# An antibody Fv against ribosomal protein uL23

A tyrosine at the end of a helix is the landmark of this site on large ribosomal subunit protein uL23 from Phycisphaeraceae. Around it lie a short turn, a basic stretch near the N-terminus and an acidic C-terminal tail. Structures and effects on binding were all predicted from modelled interfaces, and none was measured.

Target sequence (possibly a single domain): MLDATQIIKRPIITEKTTWEAGSRNRYAFEIHKDATKPQVAASIAKLYGVRVESVATMNRKGEAKRNRYGTTTTPTVKRAIVQLHAEDSIDLY

Starting Fv: VH: QVQLQQPGAELVKPGTSMKLSCKASGYTYKSYSFHWVKQRPGQGLEWIGMIKHSNGITKYNENFKSKATLTVDKSSSTAYMQFSSLTSEDSAVYYCVREGPPSFPPGEPLEYWGQGTTLTVSS VL: DIVLTQSPASLAVSLGQRATISCRASESVSLFDVQPLHWYQQKPGQPPKLLIFRASNLASGIPVRFSGSGSRTDFTLTINPVEADDVATYYCHQSDVDSETFGSGTKLEIK

Predicted complex (target, then binder):
């Protein structure tokens, strides 16, 4: 059974996700490969004391890396986009 | 900069209810929590619970769920702790406290402390 | 709840020497590979003051003679060298997302 710290791995902080957080109240996280939308919602609510309106999940293909022995691929990463209630926010600094 | 104002002392009779206040100022984050900590004379510190300023979400130490109710007035940045049915065991100093700046991961220290309210429950 | 056991309960140390205070947790204190275990100093009649946060980080304005170490269940506050101003009671504290707890305290005196 996965707890909140196993479901949510880390925030994804880029110029785009920072803009989405400020403009749309949407937050991106890397999540466990087996995490479900309800698990993500409950975990974020527990970790940050916020109300989650919706969650979208997606898998991202690993990146191909070239080295002297050929091409390797990094692991597939599961992500979640978490929409918060308008009155709530998460400070990720 | 961050200031937490609490009444210095309160004297009450057993069996009554009472509300302690804590007014915050100097804070620039749009979301923060108030924590409450109990210290009986000559004793250690006990965490009572916390309330989030922006949305009123609370967490309580199980030992205090039936004793204390936390509320917040968002417009005045004032937190309240209401006691049910006071006894002499409730005589203590009660600190309101704010955690340090939010970050990832959560689990912030208790950085800004009020001076505490000395509550005396005496017949 | 995570129980924090401090040892010793009291400690007498000569000026200029090292003081070592232990905090042992009943369960691992870890959140995303960070240890939310904090140390406070409290002098009589005053609120606690933050010394060390997240096991090893020195709080603003605190002298470098205070340091923290440890992980998971075993944490240590070190004062080296001990000065007269350090006479106080010291508390460890963990800030789990569900519930927070304090250690029982360690009283430091100068011998």
């Amino acid at each position: 059974m996965l707890d909140a710290t196993q479901i949510i791995k880390r925030p994804i902080i880029t110029e785009k996700t920072t803009w989405e957080a400020g403009s749309r109240n949407r937050y991106a996280f890397e999540i466990h490969k087996d995490a479900t939308k309800p698990q993500v919602a409950a975990s974020i609510a527990k970790l940050y004391g916020v109300r989650v309106e919706s969650v979208a999940t997606m898998n991202r293909k690993g990146e191909a890396k070239r080295n002297r022995y050929g091409t390797t691929t990094t692991p597939t990463v599961k992500r979640a986009i978490v929409q918060l209630h308008a009155e709530d926010s998460i400070d990720l600094y | 900069q961050v200031q937490l104002q609490q009444p210095g002392a309160e004297l009450v009779k057993p069996g009554t209810s009472m509300k302690l206040s804590c007014k915050a100022s100097g804070y620039t984050y749009k979301s923060y929590s108030f924590h409450w900590v109990k210290q009986r004379p000559g004793q250690g510190l006990e965490w009572i619970g916390m309330i989030k300023h922006s949305n009123g979400i609370t967490k309580y130490n199980e030992n205090f769920k039936s004793k204390a109710t936390l509320t917040v007035d968002k417009s005045s940045s004032t937190a309240y702790m209401q006691f049910s049915s006071l006894t002499s065991e409730d005589s203590a100093v009660y600190y309101c406290v704010r955690e340090g700046p939010p970050s990832f991961p959560p689990g912030e220290p208790l950085e800004y402390w009020g001076q505490g309210t000395t509550l005396t429950v005496s017949s | 709840d995570i129980v924090l056991t401090q040892s010793p309960a009291s400690l007498a140390v000569s000026l200029g020497q090292r003081a070592t205070i232990s905090c042992r947790a009943s369960e691992s204190v870890s959140l995303f590979d960070v240890q939310p275990l904090h140390w406070y100093q409290q002098k009589p009649g005053q609120p606690p003051k933050l010394l060390i946060f997240r096991a090893s980080n020195l709080a603003s304005g605190i002298p470098v003679r205070f340091s923290g170490s440890g992980s998971r269940t075993d944490f240590t506050l070190t004062i080296n060298p001990v000065e007269a101003d350090d006479v106080a009671t010291y508390y460890c504290h963990q800030s789990d997302v569900d519930s927070e707890t304090f250690g029982s305290g360690t009283k430091l005196e100068i011998k």

Numbering runs sequentially along each chain. Antibody residues are labelled heavy or light, and the rest belong to the target. Each candidate carried one mutation and was compared with the incumbent, the best design up to that point.

## The N-terminal stretch and the helix end

The first candidate carried light F32L, in CDR-L1. Per the model, binding moved downward relative to the starting design. Light Phe32 had rested against Thr5, Ile8, Lys9 and Leu47, whereas the leucine variant could not be placed reliably. Leucine is also hydrophobic, so the ring's breadth and flatness may have mattered.

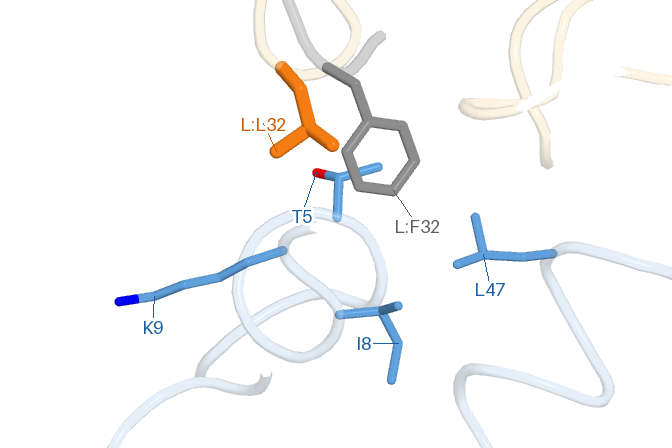
Light F32L beside target Thr5, Ile8, Lys9 and Leu47, with the old side chain gray, the new one orange and target residues blue. These views use one predicted model apiece and draw its polar contacts as dashes; the description keeps to bonds found in a majority of the models.

Relative to the incumbent, heavy K52F in CDR-H2 was predicted to strengthen the interaction. The lysine had hydrogen-bonded to the backbone of Tyr48, while the phenylalanine lay against Tyr48 and Gly49. Glycine leaves its backbone exposed, which plausibly suited a flat ring. Nearby, heavy Ser54 replaced heavy Asn55 as the partner of Asp88, and heavy Asn55 moved its backbone hydrogen bond from Gly49 to Ala45. The mutation was carried forward.

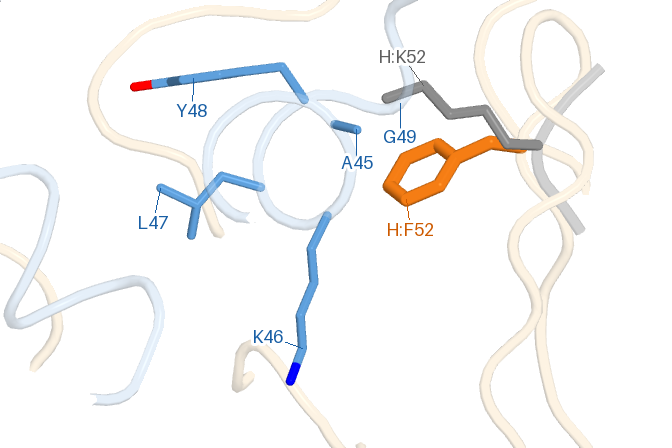
Heavy K52F beside target Ala45 to Gly49, with the old binder laid onto the new pose.

For heavy F104N, in CDR-H3, computed binding was far lower. The phenylalanine had covered Arg10 and Pro11 while its backbone hydrogen-bonded to that of Asp91. With asparagine, no dependable pose emerged. A small polar amide was probably a poor substitute against the hydrocarbon surfaces of proline and the arginine stem.

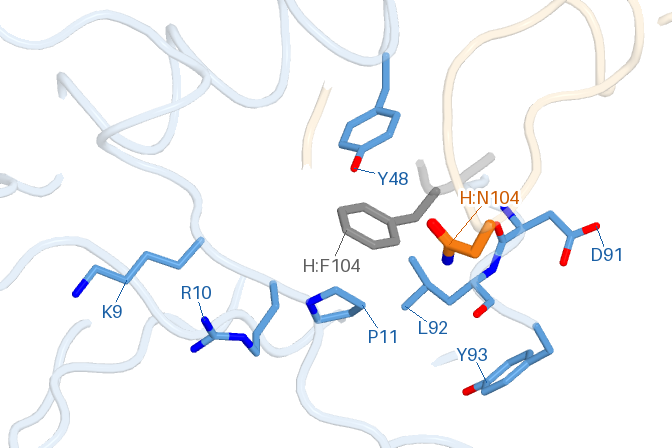
Heavy F104N laid onto the earlier pose, near target Arg10, Pro11, Tyr48 and Asp91.

After heavy P106V, also in CDR-H3, modelled binding moved neither up nor down appreciably. Proline had touched Tyr48, and valine touched Leu47 as well. Either compact nonpolar residue seemed adequate, and the incumbent stayed.

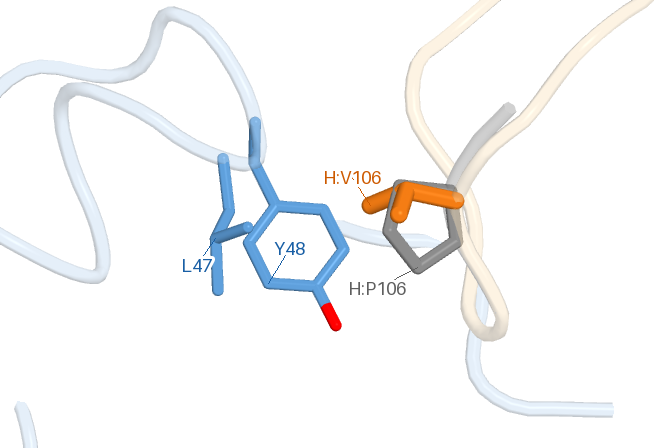
Heavy P106V beside target Leu47 and Tyr48.

Heavy F52A was predicted to make the interaction much weaker than the incumbent's. It removed the ring lying over Tyr48 and Gly49, and the model no longer settled on a pose. A methyl group could presumably supply neither phenylalanine's coverage nor the original lysine's hydrogen bond.

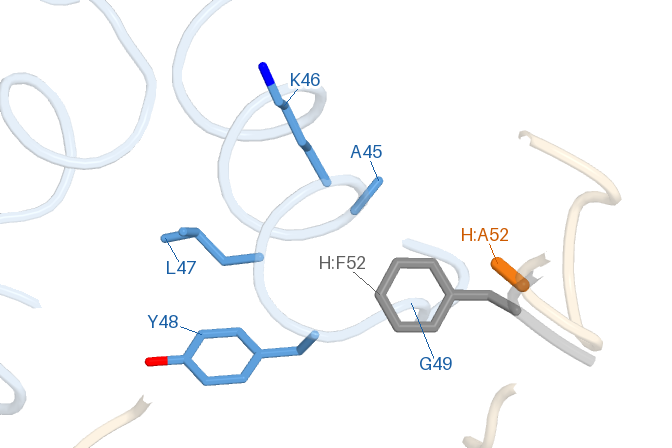
Heavy F52A laid onto the earlier pose, near target Ala45 to Gly49.

For light F32P, predicted binding was far lower. In the incumbent, this phenylalanine leaned on Thr5 and Lys9, but the proline variant's placement was uncertain. As with leucine, the aromatic face was gone, and proline may also have distorted CDR-L1.

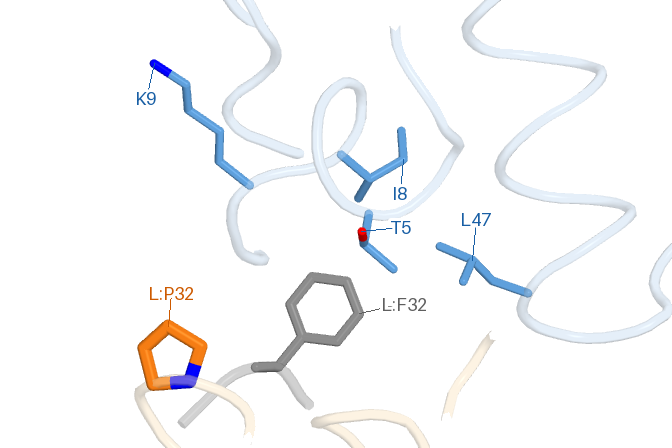
Light F32P laid onto the earlier pose, near target Thr5, Ile8, Lys9 and Leu47.

## The heavy loops and the turn after Tyr48

Per the model, heavy E99A, at the base of CDR-H3, moved binding upward. Neither glutamate nor alanine touched the target consistently, and the only contact gained was between heavy Asn55 and Val50. Removing a charge may have helped the loop settle, but the contacts did not explain the result. This candidate became the incumbent.

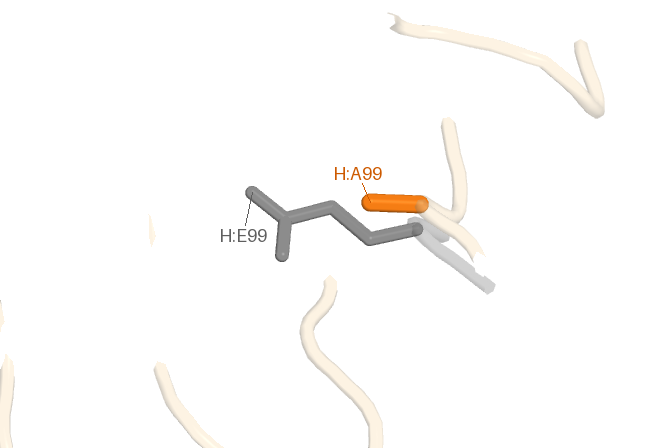
Heavy E99A, with no target residue close enough to be drawn.

Relative to that incumbent, heavy P102K in CDR-H3 weakened the computed interaction. Lysine preserved proline's contact with Tyr48 and its backbone pairing with Asp91, and added a hydrogen bond to the Tyr48 backbone. Other bonds formed nearby, but heavy Ser54 lost Arg51 and Asp88, and heavy Asn55 lost Ala45. The disturbance to CDR-H2, perhaps with the loss of proline's rigidity, appeared to outweigh the gains.

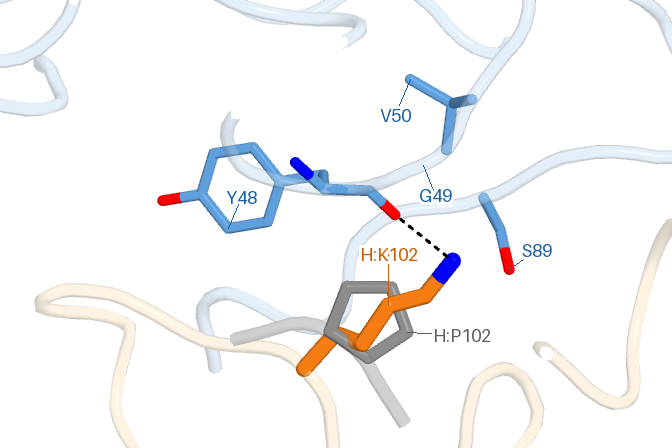
Heavy P102K beside target Tyr48, Gly49, Val50 and Ser89.

For heavy N55F, in CDR-H2, modelled binding was much lower. Asparagine had nestled against Gly49 and Val50, hydrogen-bonding to the backbone of Ala45 and Val50. Phenylalanine cannot make those side-chain bonds and lay against Arg51 instead. Heavy Ser54 also lost Arg51, and heavy Phe104 lost its backbone link to Asp91. The turn seemed to need a small polar partner here.

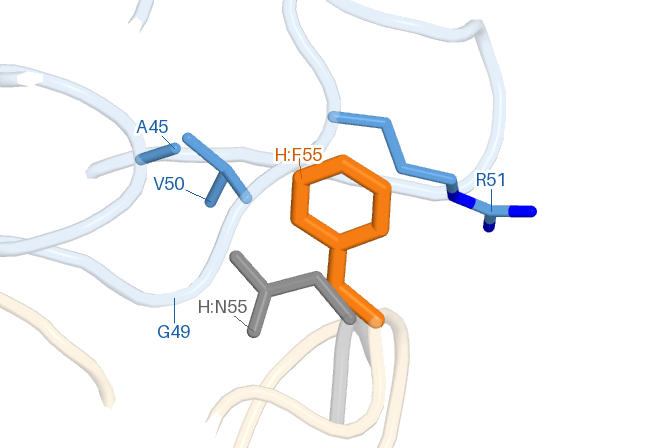
Heavy N55F beside target Ala45, Gly49, Val50 and Arg51.

After heavy F52K, a return to the starting residue, predicted binding moved downward. Lysine touched Gly49 and regained its hydrogen bond to the Tyr48 backbone, but gave up the ring's packing against that tyrosine. Heavy Asn55 switched its bond from Ala45 to Gly49, and heavy Ser54 released Arg51. A new salt bridge between framework heavy Lys74 and Glu87 evidently did not compensate.

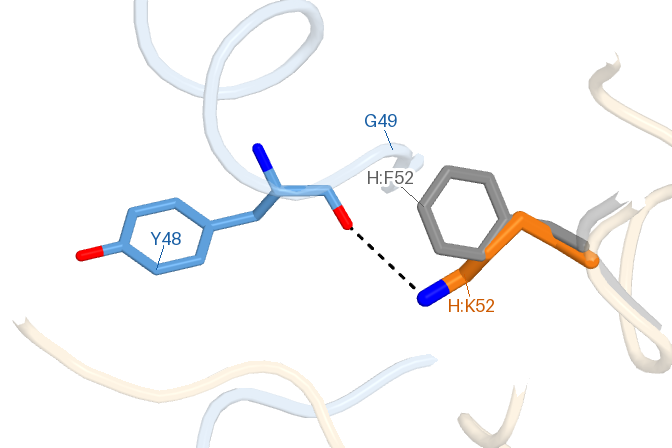
Heavy F52K beside target Tyr48 and Gly49, with the old binder laid onto the new pose.

Heavy F52L made the modelled interaction far weaker than the incumbent's. No trustworthy pose replaced the one with phenylalanine over Tyr48 and Gly49. Hydrophobicity alone therefore seemed insufficient, since branched leucine offers neither a flat face nor lysine's polar tip.

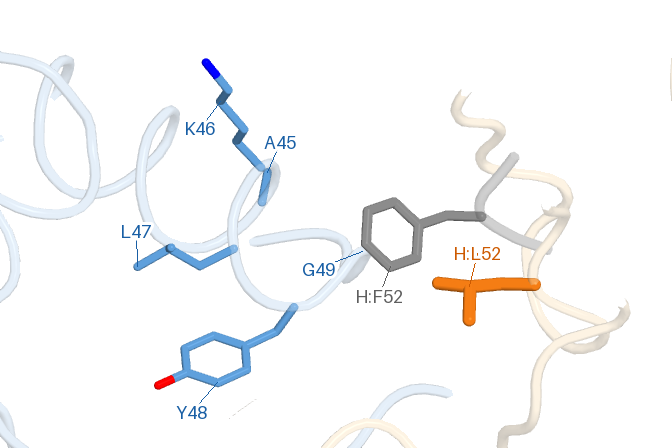
Heavy F52L beside target Ala45 to Gly49.

## The C-terminal tail and its surroundings

For heavy F104M, computed binding was about steady. Methionine kept the Pro11 contact and the backbone bond to Asp91, left Arg10, and reached in among Tyr27, Phe29, Tyr48, Ile90 and Leu92. Light Phe32 shifted from Thr5 toward Arg10 and Pro11. Taken with the asparagine result, this suggested a need for nonpolar bulk, aromatic or not. The wider reach brought no clear advantage, and phenylalanine was retained.

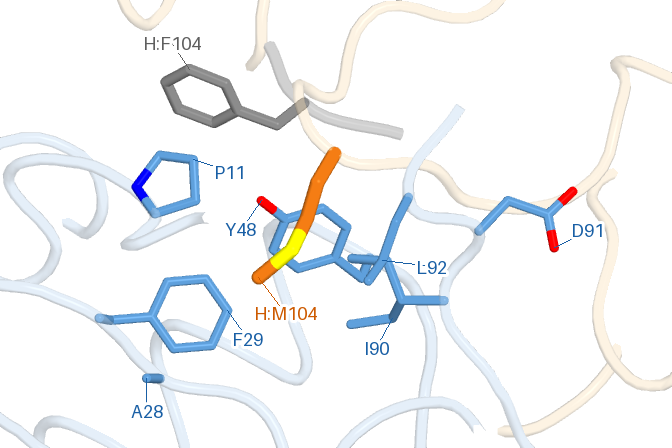
Heavy F104M among target Pro11, Phe29, Tyr48, Ile90 and Leu92.

Per the model, light V97L in CDR-L3 left binding essentially where it was. Both residues met Thr5 and Leu47, although heavy Ser54 lost its bond to Arg51 in the variant. The patch appeared to accept either aliphatic side chain, and the incumbent stood.

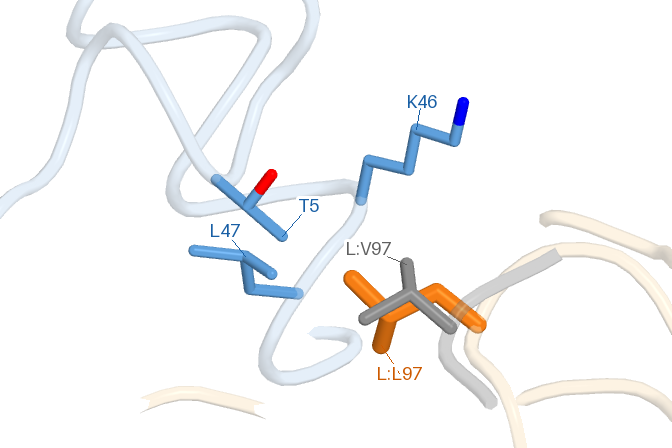
Light V97L beside target Thr5, Lys46 and Leu47.

Relative to the incumbent, heavy S54D in CDR-H2 was predicted to weaken the interaction. Serine's hydroxyl, which can both donate and accept, had hydrogen-bonded to Arg51 and Asp88. Aspartate lost these bonds and sat against Asp88, where repulsion between the carboxylates was the likely cost.

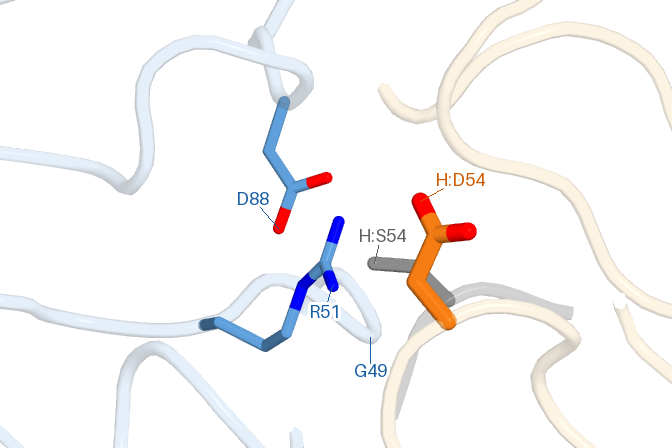
Heavy S54D beside target Gly49, Arg51 and Asp88.

For heavy S103N, in CDR-H3, predicted binding was little changed. Serine and asparagine each rested against Asp91, so the amide seemed to add nothing useful. Serine was kept.

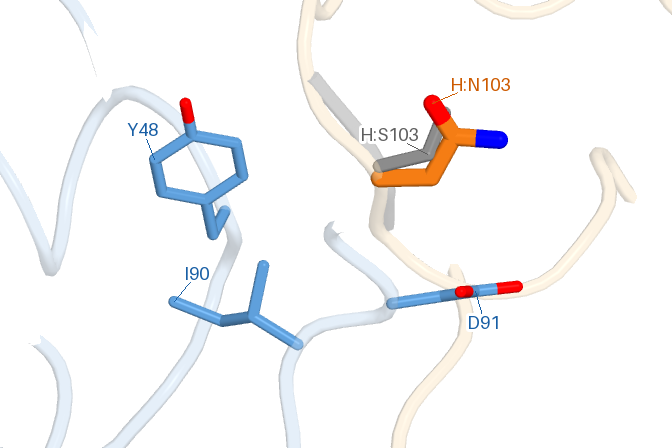
Heavy S103N beside target Tyr48, Ile90 and Asp91.

## CDR-L1 and CDR-H2

After light P36L, in CDR-L1, modelled binding moved sharply upward. Neither residue made a lasting contact with the target, but the surroundings changed. Light Asp33 formed a salt bridge with Arg10, light Phe32 traded Thr5 for Arg10, and heavy Pro106 reached Leu47. Releasing proline's backbone constraint may have let the loop turn toward the basic stretch. The mutation was carried forward.

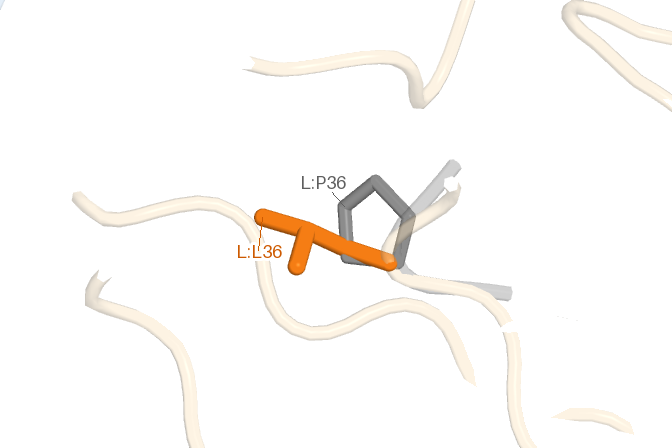
Light P36L, with no target residue close enough to be drawn.

Against this incumbent, heavy F52K was predicted to make the interaction far weaker. Lysine again touched Gly49 and bonded to the Tyr48 backbone in place of the ring's packing. Heavy Asn55 exchanged Ala45 for Asp88, heavy Ser54 lost Arg51, and heavy Ser31 lost Asp88. The recurring shifts suggested that phenylalanine also helped position its polar neighbours.

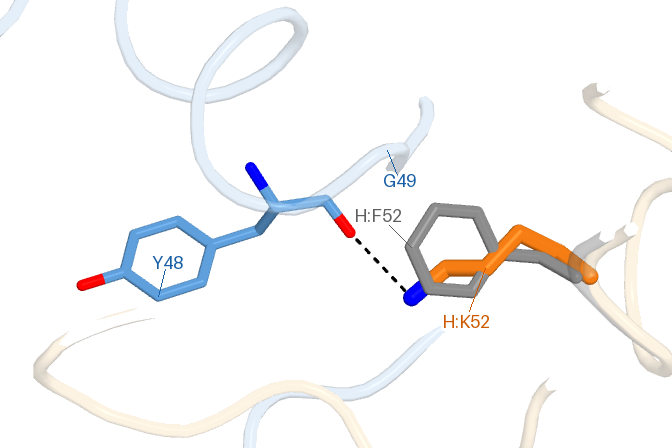
Heavy F52K in the light Leu36 background beside target Tyr48 and Gly49, with the old binder laid onto the new pose.

## The resulting complex

The best design combined heavy K52F, heavy E99A and light P36L. Its interface was modelled with confidence, and its predicted binding was far better than that of the starting Fv.

Final Fv: VH: QVQLQQPGAELVKPGTSMKLSCKASGYTYKSYSFHWVKQRPGQGLEWIGMIFHSNGITKYNENFKSKATLTVDKSSSTAYMQFSSLTSEDSAVYYCVRAGPPSFPPGEPLEYWGQGTTLTVSS VL: DIVLTQSPASLAVSLGQRATISCRASESVSLFDVQLLHWYQQKPGQPPKLLIFRASNLASGIPVRFSGSGSRTDFTLTINPVEADDVATYYCHQSDVDSETFGSGTKLEIK

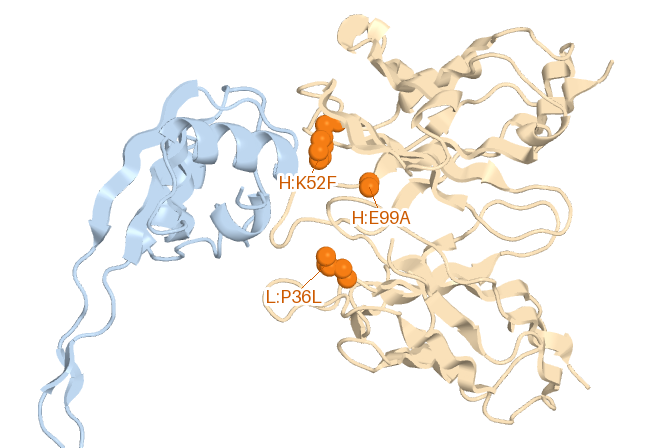
The whole final complex, with the target pale blue, the binder pale orange and side chains that differ from the start as orange spheres.

## What the target wants

At Tyr48 and Gly49, the predictions favored an aromatic ring from heavy position 52. Lysine was inferior, and alanine and leucine left no reliable pose. Beside that ring they favored small, neutral hydrogen-bonding residues: heavy Asn55 for the Ala45 and Val50 backbone, and heavy Ser54 between Arg51 and Asp88. A bulky ring at the former and a negative charge at the latter both fared poorly.

In CDR-H3, the model preferred a large nonpolar residue over Pro11, with phenylalanine or methionine serving at heavy position 104 where asparagine did not. It also preferred proline to lysine at heavy position 102, whose backbone paired with Asp91. Conservative changes were tolerated at heavy positions 103 and 106 and light position 97.

Along Lys9 and Arg10, the predictions favored light Phe32 over leucine or proline. Light Asp33 and Asp98 formed salt bridges with Arg10 and Lys46, although neither was tested by mutation. Residues outside the contact surface mattered too: the model favored alanine over glutamate at heavy position 99 and, strongly, leucine over proline at light position 36, probably through their effects on the loops that met the target.